# Substitutions in a minibinder against a Rhodospirillales nucleotidyl transferase domain protein

The target is a polymerase nucleotidyl transferase domain-containing protein from Rhodospirillales.

Target sequence: MRATVPPDLLDSVVAFFQPQRVILFGSRARGDDGADSDVDLLVVVDDDTPAEKVTLQAGYESRRSYRKAVDVIPVRDSVFRKKRNIVGTLSFSAAHDGVVVYERS

Starting binder sequence: SELRREYFRLLRRSLRALAEWIRRRGIPVSPELEDLINVRPEDLDEEFAEQVRDLAEKVSDPGIRSFIENFLEILEEYLEFEKREQ

Here is the predicted structure of the unmutated complex.
């Protein structure tokens, strides 16, 4: 089984954030989604990323031309490392159930 | 606006995740926790955020606290967005 993210969506998110990695999580990553399941992307960015780019608004802007429901959520690398072991966080879900769909070379 | 709708979608998701966590573990739900899980969009304001902060401080279960704090992070960004729209 293989995680699927529309290539145009992923390309837009990567171009916007220039991230360390992008992690698909939620029902799509677990493979128990229907055809219309939401796409959930955790975007791990460098710690020195400007604060205005580490917001839910920035996530929306990175994919605003994509018409289906999608969550794009940026997180600083240090925050991801801290929260990946804390149940209830998006970083925990991404680390435990997620699939890395992009990683910086 | 579309961004407002996106905030509401994320907020609802975080609450559904909390409710599912509680349901699967058979944890008793306090009235305050039930009010949080069932909050309506029109009730999302600074007063509610303060109630949620207070709830996060009171809950003893670290898993439930985590879910509440995740919801609170989204809510606080939404409320900041609302201030900018005025």
């Amino acid at each position: 089984m293989r995680a699927t993210v529309p290539p145009d969506l992923l390309d837009s998110v990567v171009a916007f954030f220039q991230p360390q990695r992008v992690i698909l999580f939620g029902s799509r990553a677990r493979g128990d989604d229907g055809a219309d399941s939401d796409v959930d992307l955790l975007v791990v960015v460098d710690d020195d990323t400007p604060a205005e780019k580490v917001t839910l608004q920035a996530g929306y802007e990175s994919r605003r031309s994509y018409r289906k429901a999608v969550d794009v959520i940026p997180v600083r690398d240090s925050v991801f490392r801290k929260k990946r072991n804390i149940v209830g966080t998006l970083s925990f879900s991404a680390a435990h159930d997620g699939v890395v769909v992009y990683e910086r070379s | 606006s579309e961004l407002r709708r996106e905030y509401f979608r994320l907020l609802r998701r975080s609450l559904r995740a909390l409710a599912e966590w509680i349901r699967r573990r058979g944890i008793p739900v306090s009235p305050e926790l039930e009010d949080l899980i069932n909050v309506r969009p029109e009730d999302l304001d600074e007063e509610f955020a303060e109630q949620v902060r207070d709830l996060a401080e009171k809950v003893s279960d670290p898993g439930i606290r985590s879910f509440i704090e995740n919801f609170l992070e989204i809510l606080e960004e939404y409320l900041e967005f609302e201030k900018r729209e005025q």

All structures and binding effects described here are predicted by computation, not measured in the laboratory.

## 1. E6P/E77Q

Together, E6→P/E77→Q are predicted to be tolerated, and the starting design remains the running best. In the binder's first helix, proline keeps E6's packing on target Y60, giving up a salt bridge to target R63 but also an awkward proximity to the acidic target D71. In the fourth helix, E77 lies against target T55 and L56 and hydrogen-bonds to the backbone of L56 and Q57, whereas glutamine only brushes L56. Gains and losses may cancel.

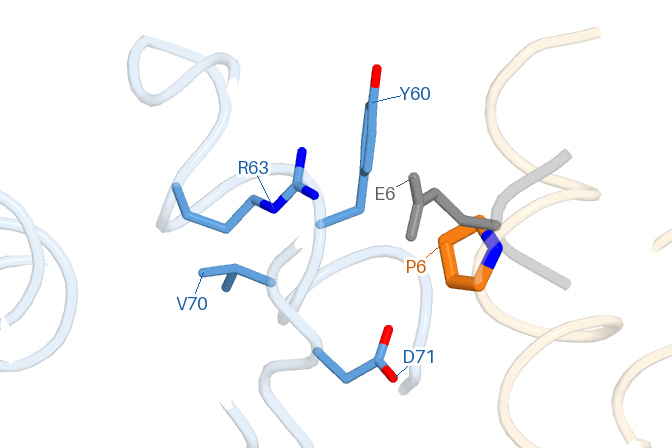
E6→P near target Y60, R63, V70 and D71, with the old side chain gray, the new one orange and target residues blue. Each close-up shows one of several predicted models, with close polar atoms joined by dashes; the text counts only contacts that most of the models share.

## 2. L3Q

L3→Q is predicted to be damaging. Near the start of the first helix, leucine rests on target Q57 and Y60, and a polar amide is probably a poor replacement against the tyrosine ring. The mutant has no reliable binding pose to inspect.

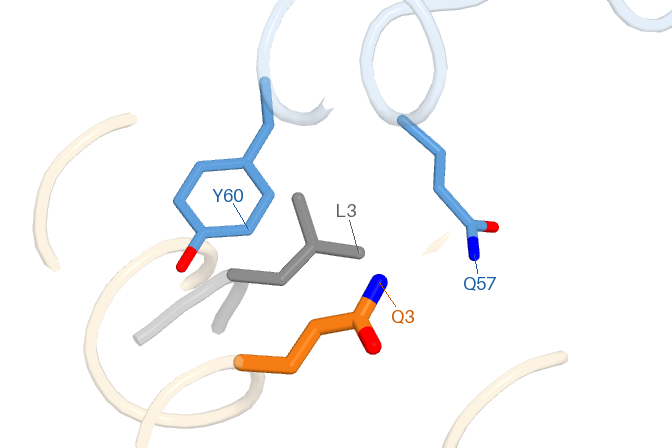
L3→Q beside target Q57 and Y60.

## 3. Y7L/N70M

The prediction for Y7→L/N70→M is also damaging. Binder Y7, in the first helix, covers target L56, while N70, in the fourth, only grazes G88 and L90 of the target. The model cannot place this mutant with confidence, and neither substitution can be blamed separately.

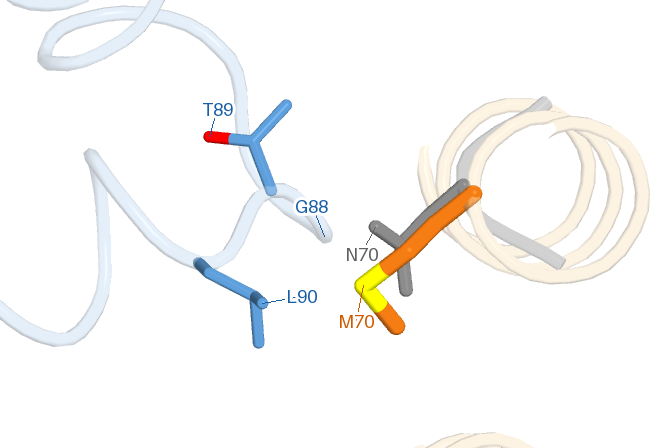
N70→M beside target G88, T89 and L90.

## 4. N70T

N70→T is predicted to be strongly advantageous and becomes the running best. Where asparagine hardly engages the target, threonine hydrogen-bonds to the backbone of target G88 and packs against L90. Its short, branched side chain offers both a hydroxyl and a methyl group, which seems to suit exposed backbone next to a leucine.

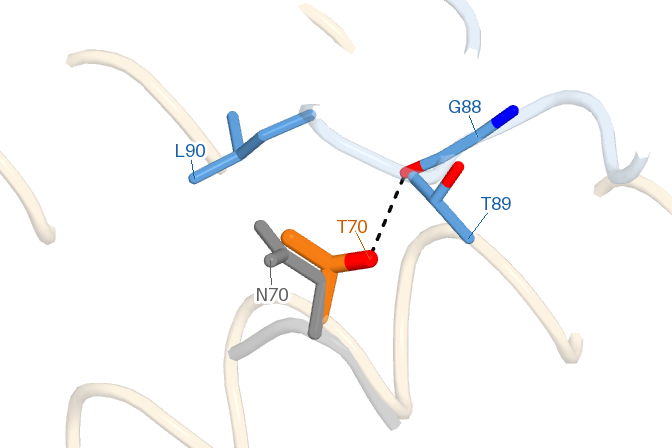
N70→T with target G88, T89 and L90.

## 5. F67H/I74A

On the new background, F67→H/I74→A is predicted to be damaging. Both sit in the binder's fourth helix. Histidine still lies on target G88, as phenylalanine does, but alanine scarcely reaches target L56, which isoleucine packs against. Lost hydrophobic contact is a plausible cause, although the more polar ring at 67 may contribute.

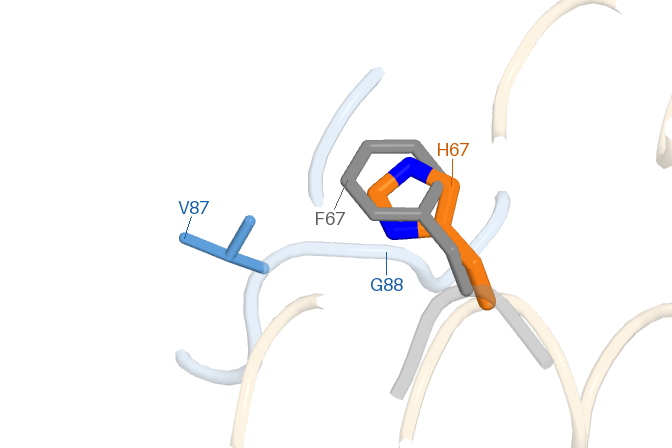
F67→H next to target V87 and G88.

## 6. F67A/R84A

F67→A/R84→A is predicted to be severely damaging. The pair removes the ring covering target G88 and, near the binder's C-terminus, the arginine that hydrogen-bonds to target Q57. No dependable pose emerges. Glycine leaves room for a flat ring to lie against the backbone, a fit alanine cannot reproduce, but either truncation could be responsible.

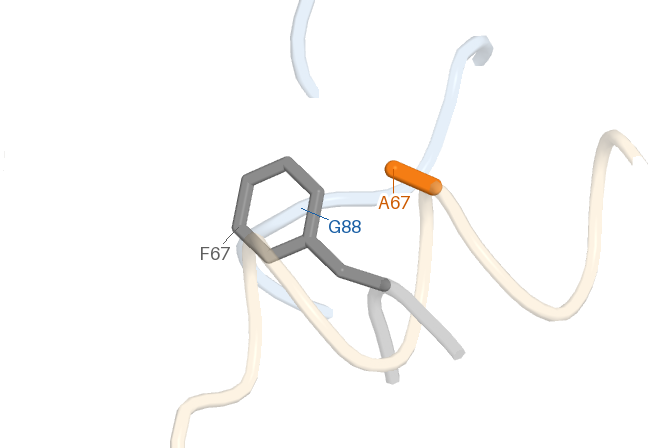
F67→A next to target G88.

## 7. R9K

R9→K is predicted to be tolerated, without displacing the running best. From the first helix, lysine preserves arginine's salt bridge to target D71 and its hydrogen bond to the backbone of target V70. Packing on target A69 disappears at little apparent cost, suggesting that the polar interactions matter more.

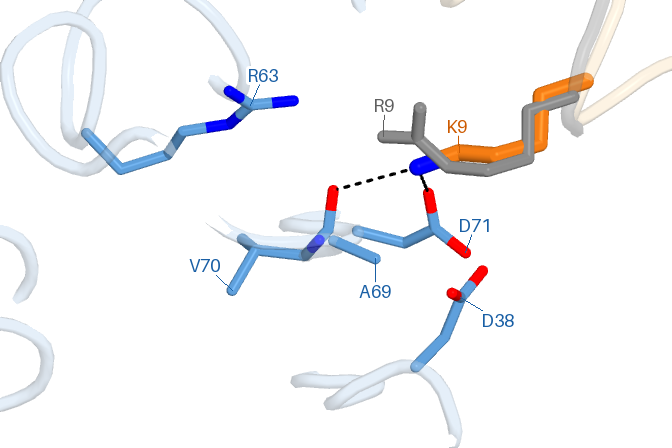
R9→K among target D38, R63, A69, V70 and D71.

## 8. W21M

For W21→M, the predicted effect is severely damaging. In this background, both tryptophan and methionine barely reach target V87 from the first helix, and binder S66 even gains packing on target G88. The contacts do not explain the loss. The large indole may support the binder's own fold, but that is conjecture.

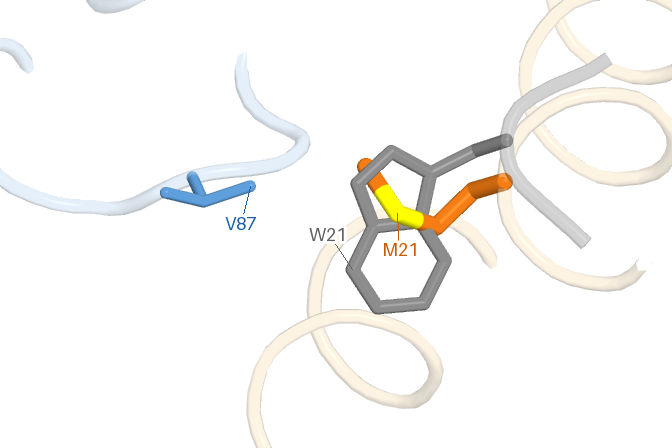
W21→M near target V87.

## 9. E77D

Shortening the acid with E77→D is predicted to be damaging. Aspartate keeps the charge but loses the hydrogen bonds to the backbone of target L56 and Q57, along with most of the packing there. Binder I74 also comes off L56. Reach probably matters, though mutant 1 sheds the same contacts without a net penalty, perhaps offset by its substitution at 6.

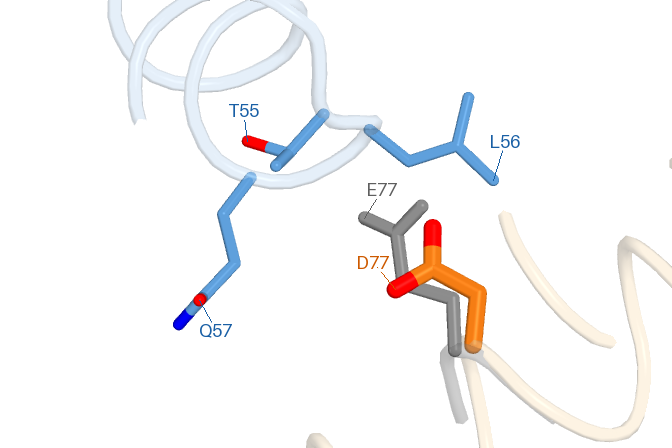
E77→D beside target T55, L56 and Q57.

## 10. P41A

P41→A is predicted to be tolerated and is not carried forward. The position lies in a binder loop, where neither proline nor alanine makes lasting contact with the target.

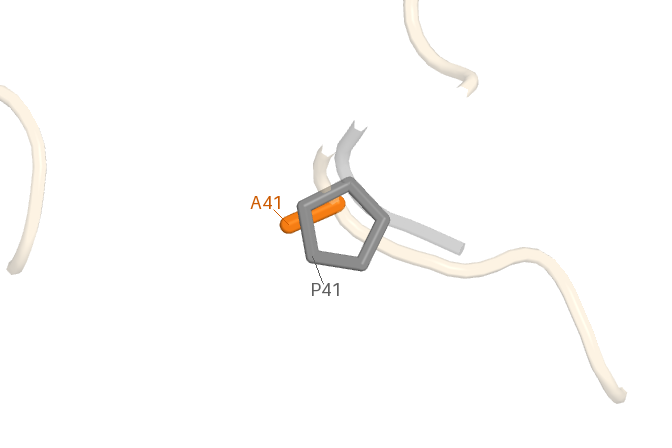
P41→A, with no target residue close enough to be drawn.

## 11. L3H/Y7L

In combination, L3→H/Y7→L are predicted to be severely damaging. These binder residues lie one helical turn apart, with L3 on target Q57 and Y60 and Y7 on target L56. The mutant's placement is uncertain, so disruption of this shared patch is an inference. Y7→L now appears in two damaging pairs, but never alone.

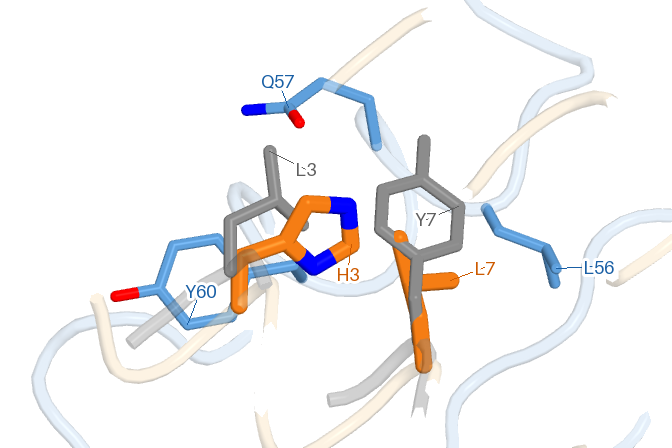
L3→H/Y7→L with target L56, Q57 and Y60.

## 12. F67L/E77Q

F67→L/E77→Q is predicted to be severely damaging as well. It alters both the ring over target G88 and the glutamate bonded to the target backbone at L56 and Q57, leaving no convincing pose. Because E77→Q is tolerated in mutant 1, suspicion leans toward F67→L, but the background and accompanying substitution differ.

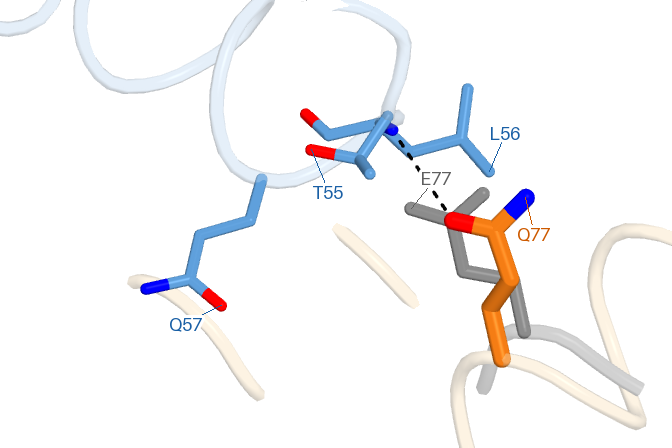
E77→Q beside target T55, L56 and Q57.

## 13. L3W/R9Q

The pair L3→W/R9→Q is predicted to be damaging. Tryptophan keeps contact with target Y60 but not Q57, and binder E77 loses its bond to the Q57 backbone. Glutamine gives up R9's interactions with target A69, V70 and D71 and merely skims D38. Either the extra bulk or the missing charge could account for the result.

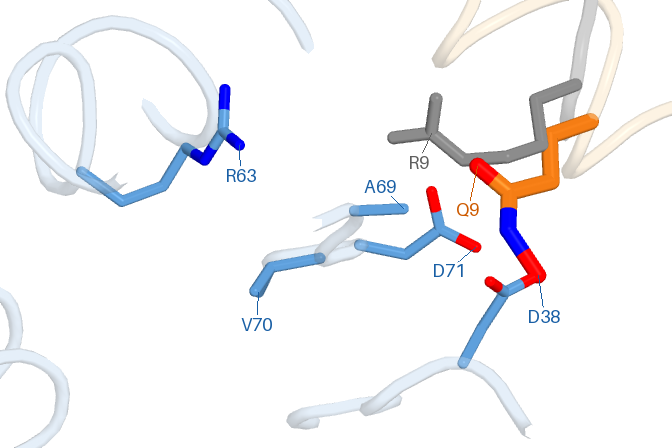
R9→Q among target D38, R63, A69, V70 and D71.

## 14. T70S

T70→S is predicted to be damaging, so threonine stays. Serine retains the hydrogen bond to the backbone of target G88 but no longer packs on L90. The only chemical difference is a methyl group, which suggests that the hydroxyl alone does not deliver threonine's benefit.

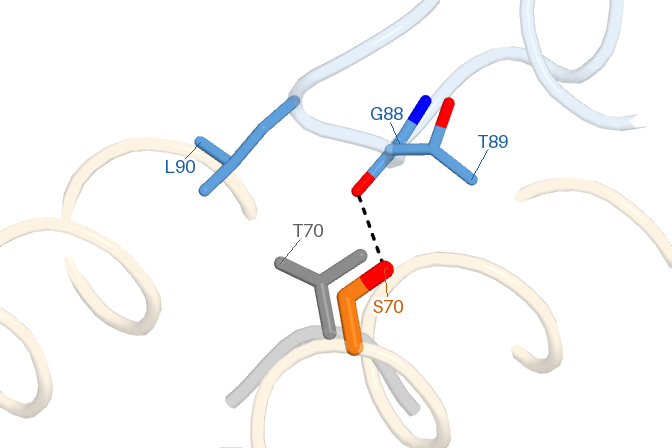
T70→S with target G88, T89 and L90.

## 15. R13K

R13→K is predicted to be advantageous, and it joins T70 in the running best. From the first helix, arginine packs on target F25 and forms salt bridges with target D40 and D71. Lysine leaves F25, keeps those bridges and also engages target D38. Its compact charged tip may fit more neatly among the clustered aspartates.

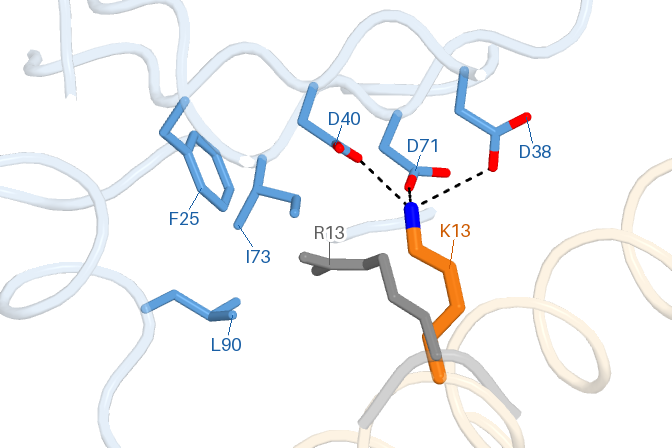
R13→K among target F25, D38, D40, D71, I73 and L90.

## 16. E6K

The charge reversal E6→K is predicted to be tolerated, leaving the running best unchanged. Lysine still packs on target Y60, but trades repulsion from target D71 for repulsion from target R63, which now pairs with binder E2. With opposite charges flanking position 6, neither sign seems to hold an advantage.

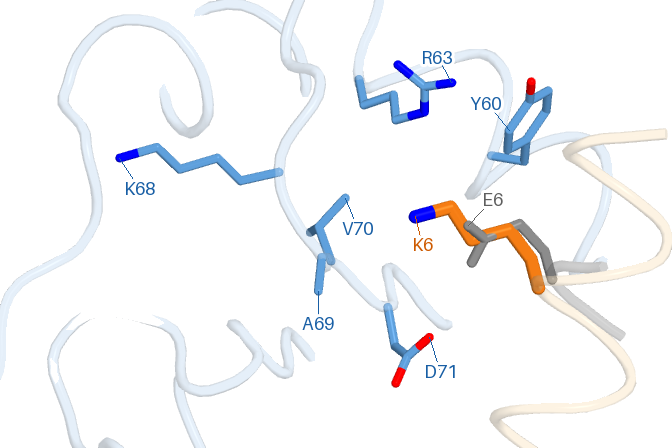
E6→K among target Y60, R63, K68, A69, V70 and D71.

## 17. E2G/E6A

E2→G/E6→A is predicted to be advantageous, and both substitutions enter the running best. Glycine relinquishes most of E2's contact with target Y60. Alanine keeps position 6 against that ring, without the salt bridge to target R63 or the repulsion from D71. Binder R9 also no longer sits close to the like-charged R63. Relief of electrostatic crowding may help, but neither substitution is tested alone.

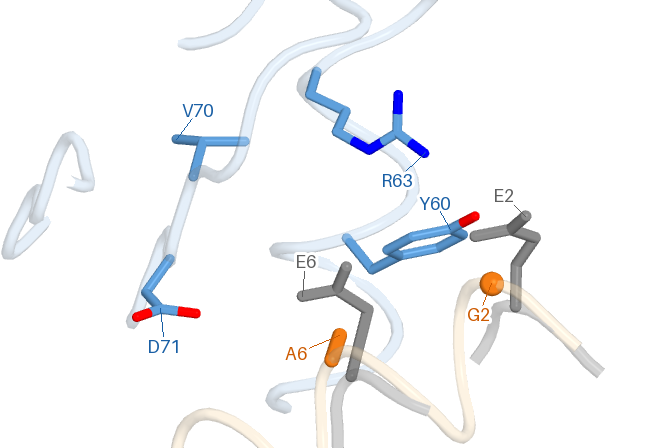
E2→G/E6→A near target Y60, R63, V70 and D71.

## 18. L3F

With L3→F, the prediction is damaging. Phenylalanine packs on target Q57 and Y60 just as leucine does, yet binder E77 loses its bond to the Q57 backbone while binder F81 gains contact with Q57. The same shift accompanies tryptophan in mutant 13, suggesting that a bulky ring here disturbs the fit of the fourth helix.

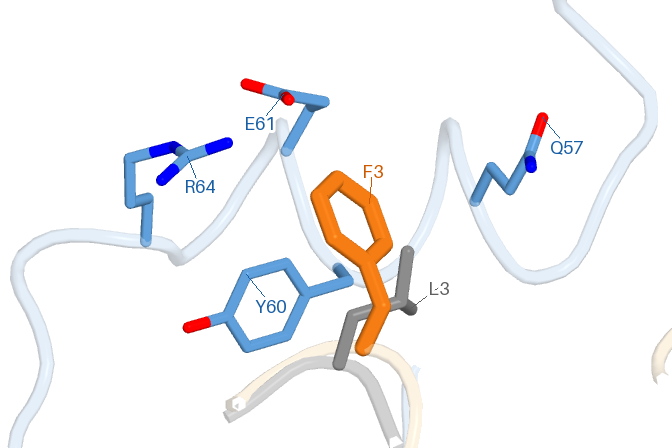
L3→F among target Q57, Y60, E61 and R64.

## 19. A6S

A6→S is predicted to be tolerated but is not kept. Serine exchanges alanine's packing on target Y60 for glancing contacts with Y60, R63, V70 and D71. Binder R9 gains packing on D71 but again approaches R63. Either small, uncharged residue appears to fit.

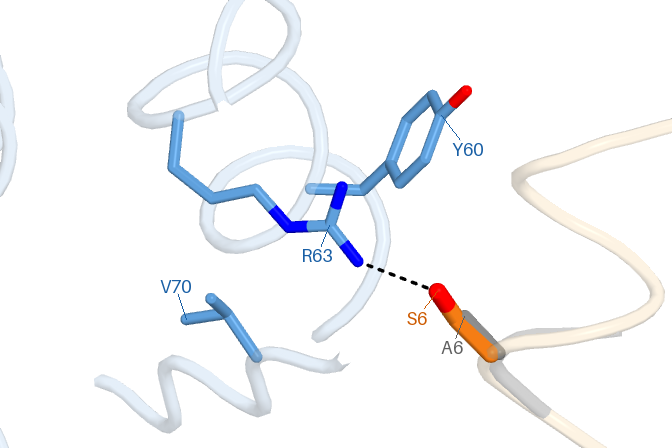
A6→S near target Y60, R63 and V70.

## What this target wants from a binder

The best design overall is mutant 17, which carries E2→G/E6→A/R13→K/N70→T. It is predicted to be strongly advantageous relative to the starting design, and its interface is modelled with confidence.

Final binder sequence: SGLRRAYFRLLRKSLRALAEWIRRRGIPVSPELEDLINVRPEDLDEEFAEQVRDLAEKVSDPGIRSFIETFLEILEEYLEFEKREQ

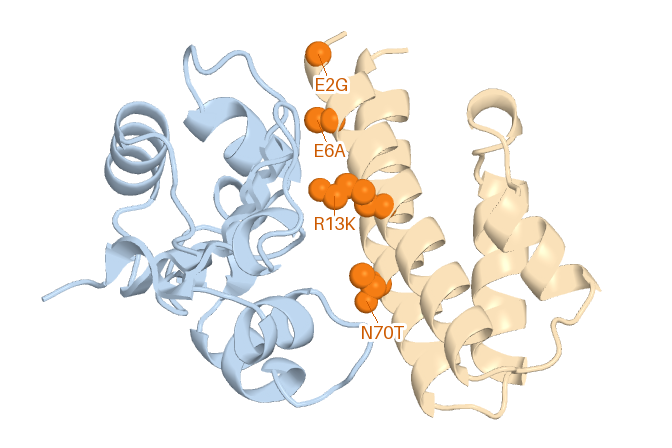
The final complex, with the target pale blue, the binder pale orange and the side chains that differ from the start as orange spheres.

The predictions favor a well-fitted nonpolar surface around target L56 and Y60, supplied by binder L3, A6, Y7, L10 and I74. Position 3 does best with leucine, and both a polar amide and a larger ring are disfavored. Position 6 is permissive, with the best design pairing alanine there with glycine at 2. Alongside this patch, E77 reaches the target backbone at L56 and Q57, which the shorter aspartate cannot do, and R84 hydrogen-bonds to Q57.

Toward the target's D38, D40 and D71, the predictions favor positive charge: arginine or lysine at binder position 9, and lysine in preference to arginine at 13.

At the target loop around V87 and G88, they favor threonine at binder position 70, the largest single gain. Both its hydroxyl and its methyl appear useful, although packing on target L90 is not evident in the final model. Binder S66 bonds to the V87 backbone and E73 pairs with target K83, though neither position is varied. W21, which rests on V87 in the final model, is best left in place, as methionine carries a large predicted cost. The predictions also favor retaining Y7, F67, I74 and R84, with the caution that the evidence against replacing them comes only from paired substitutions.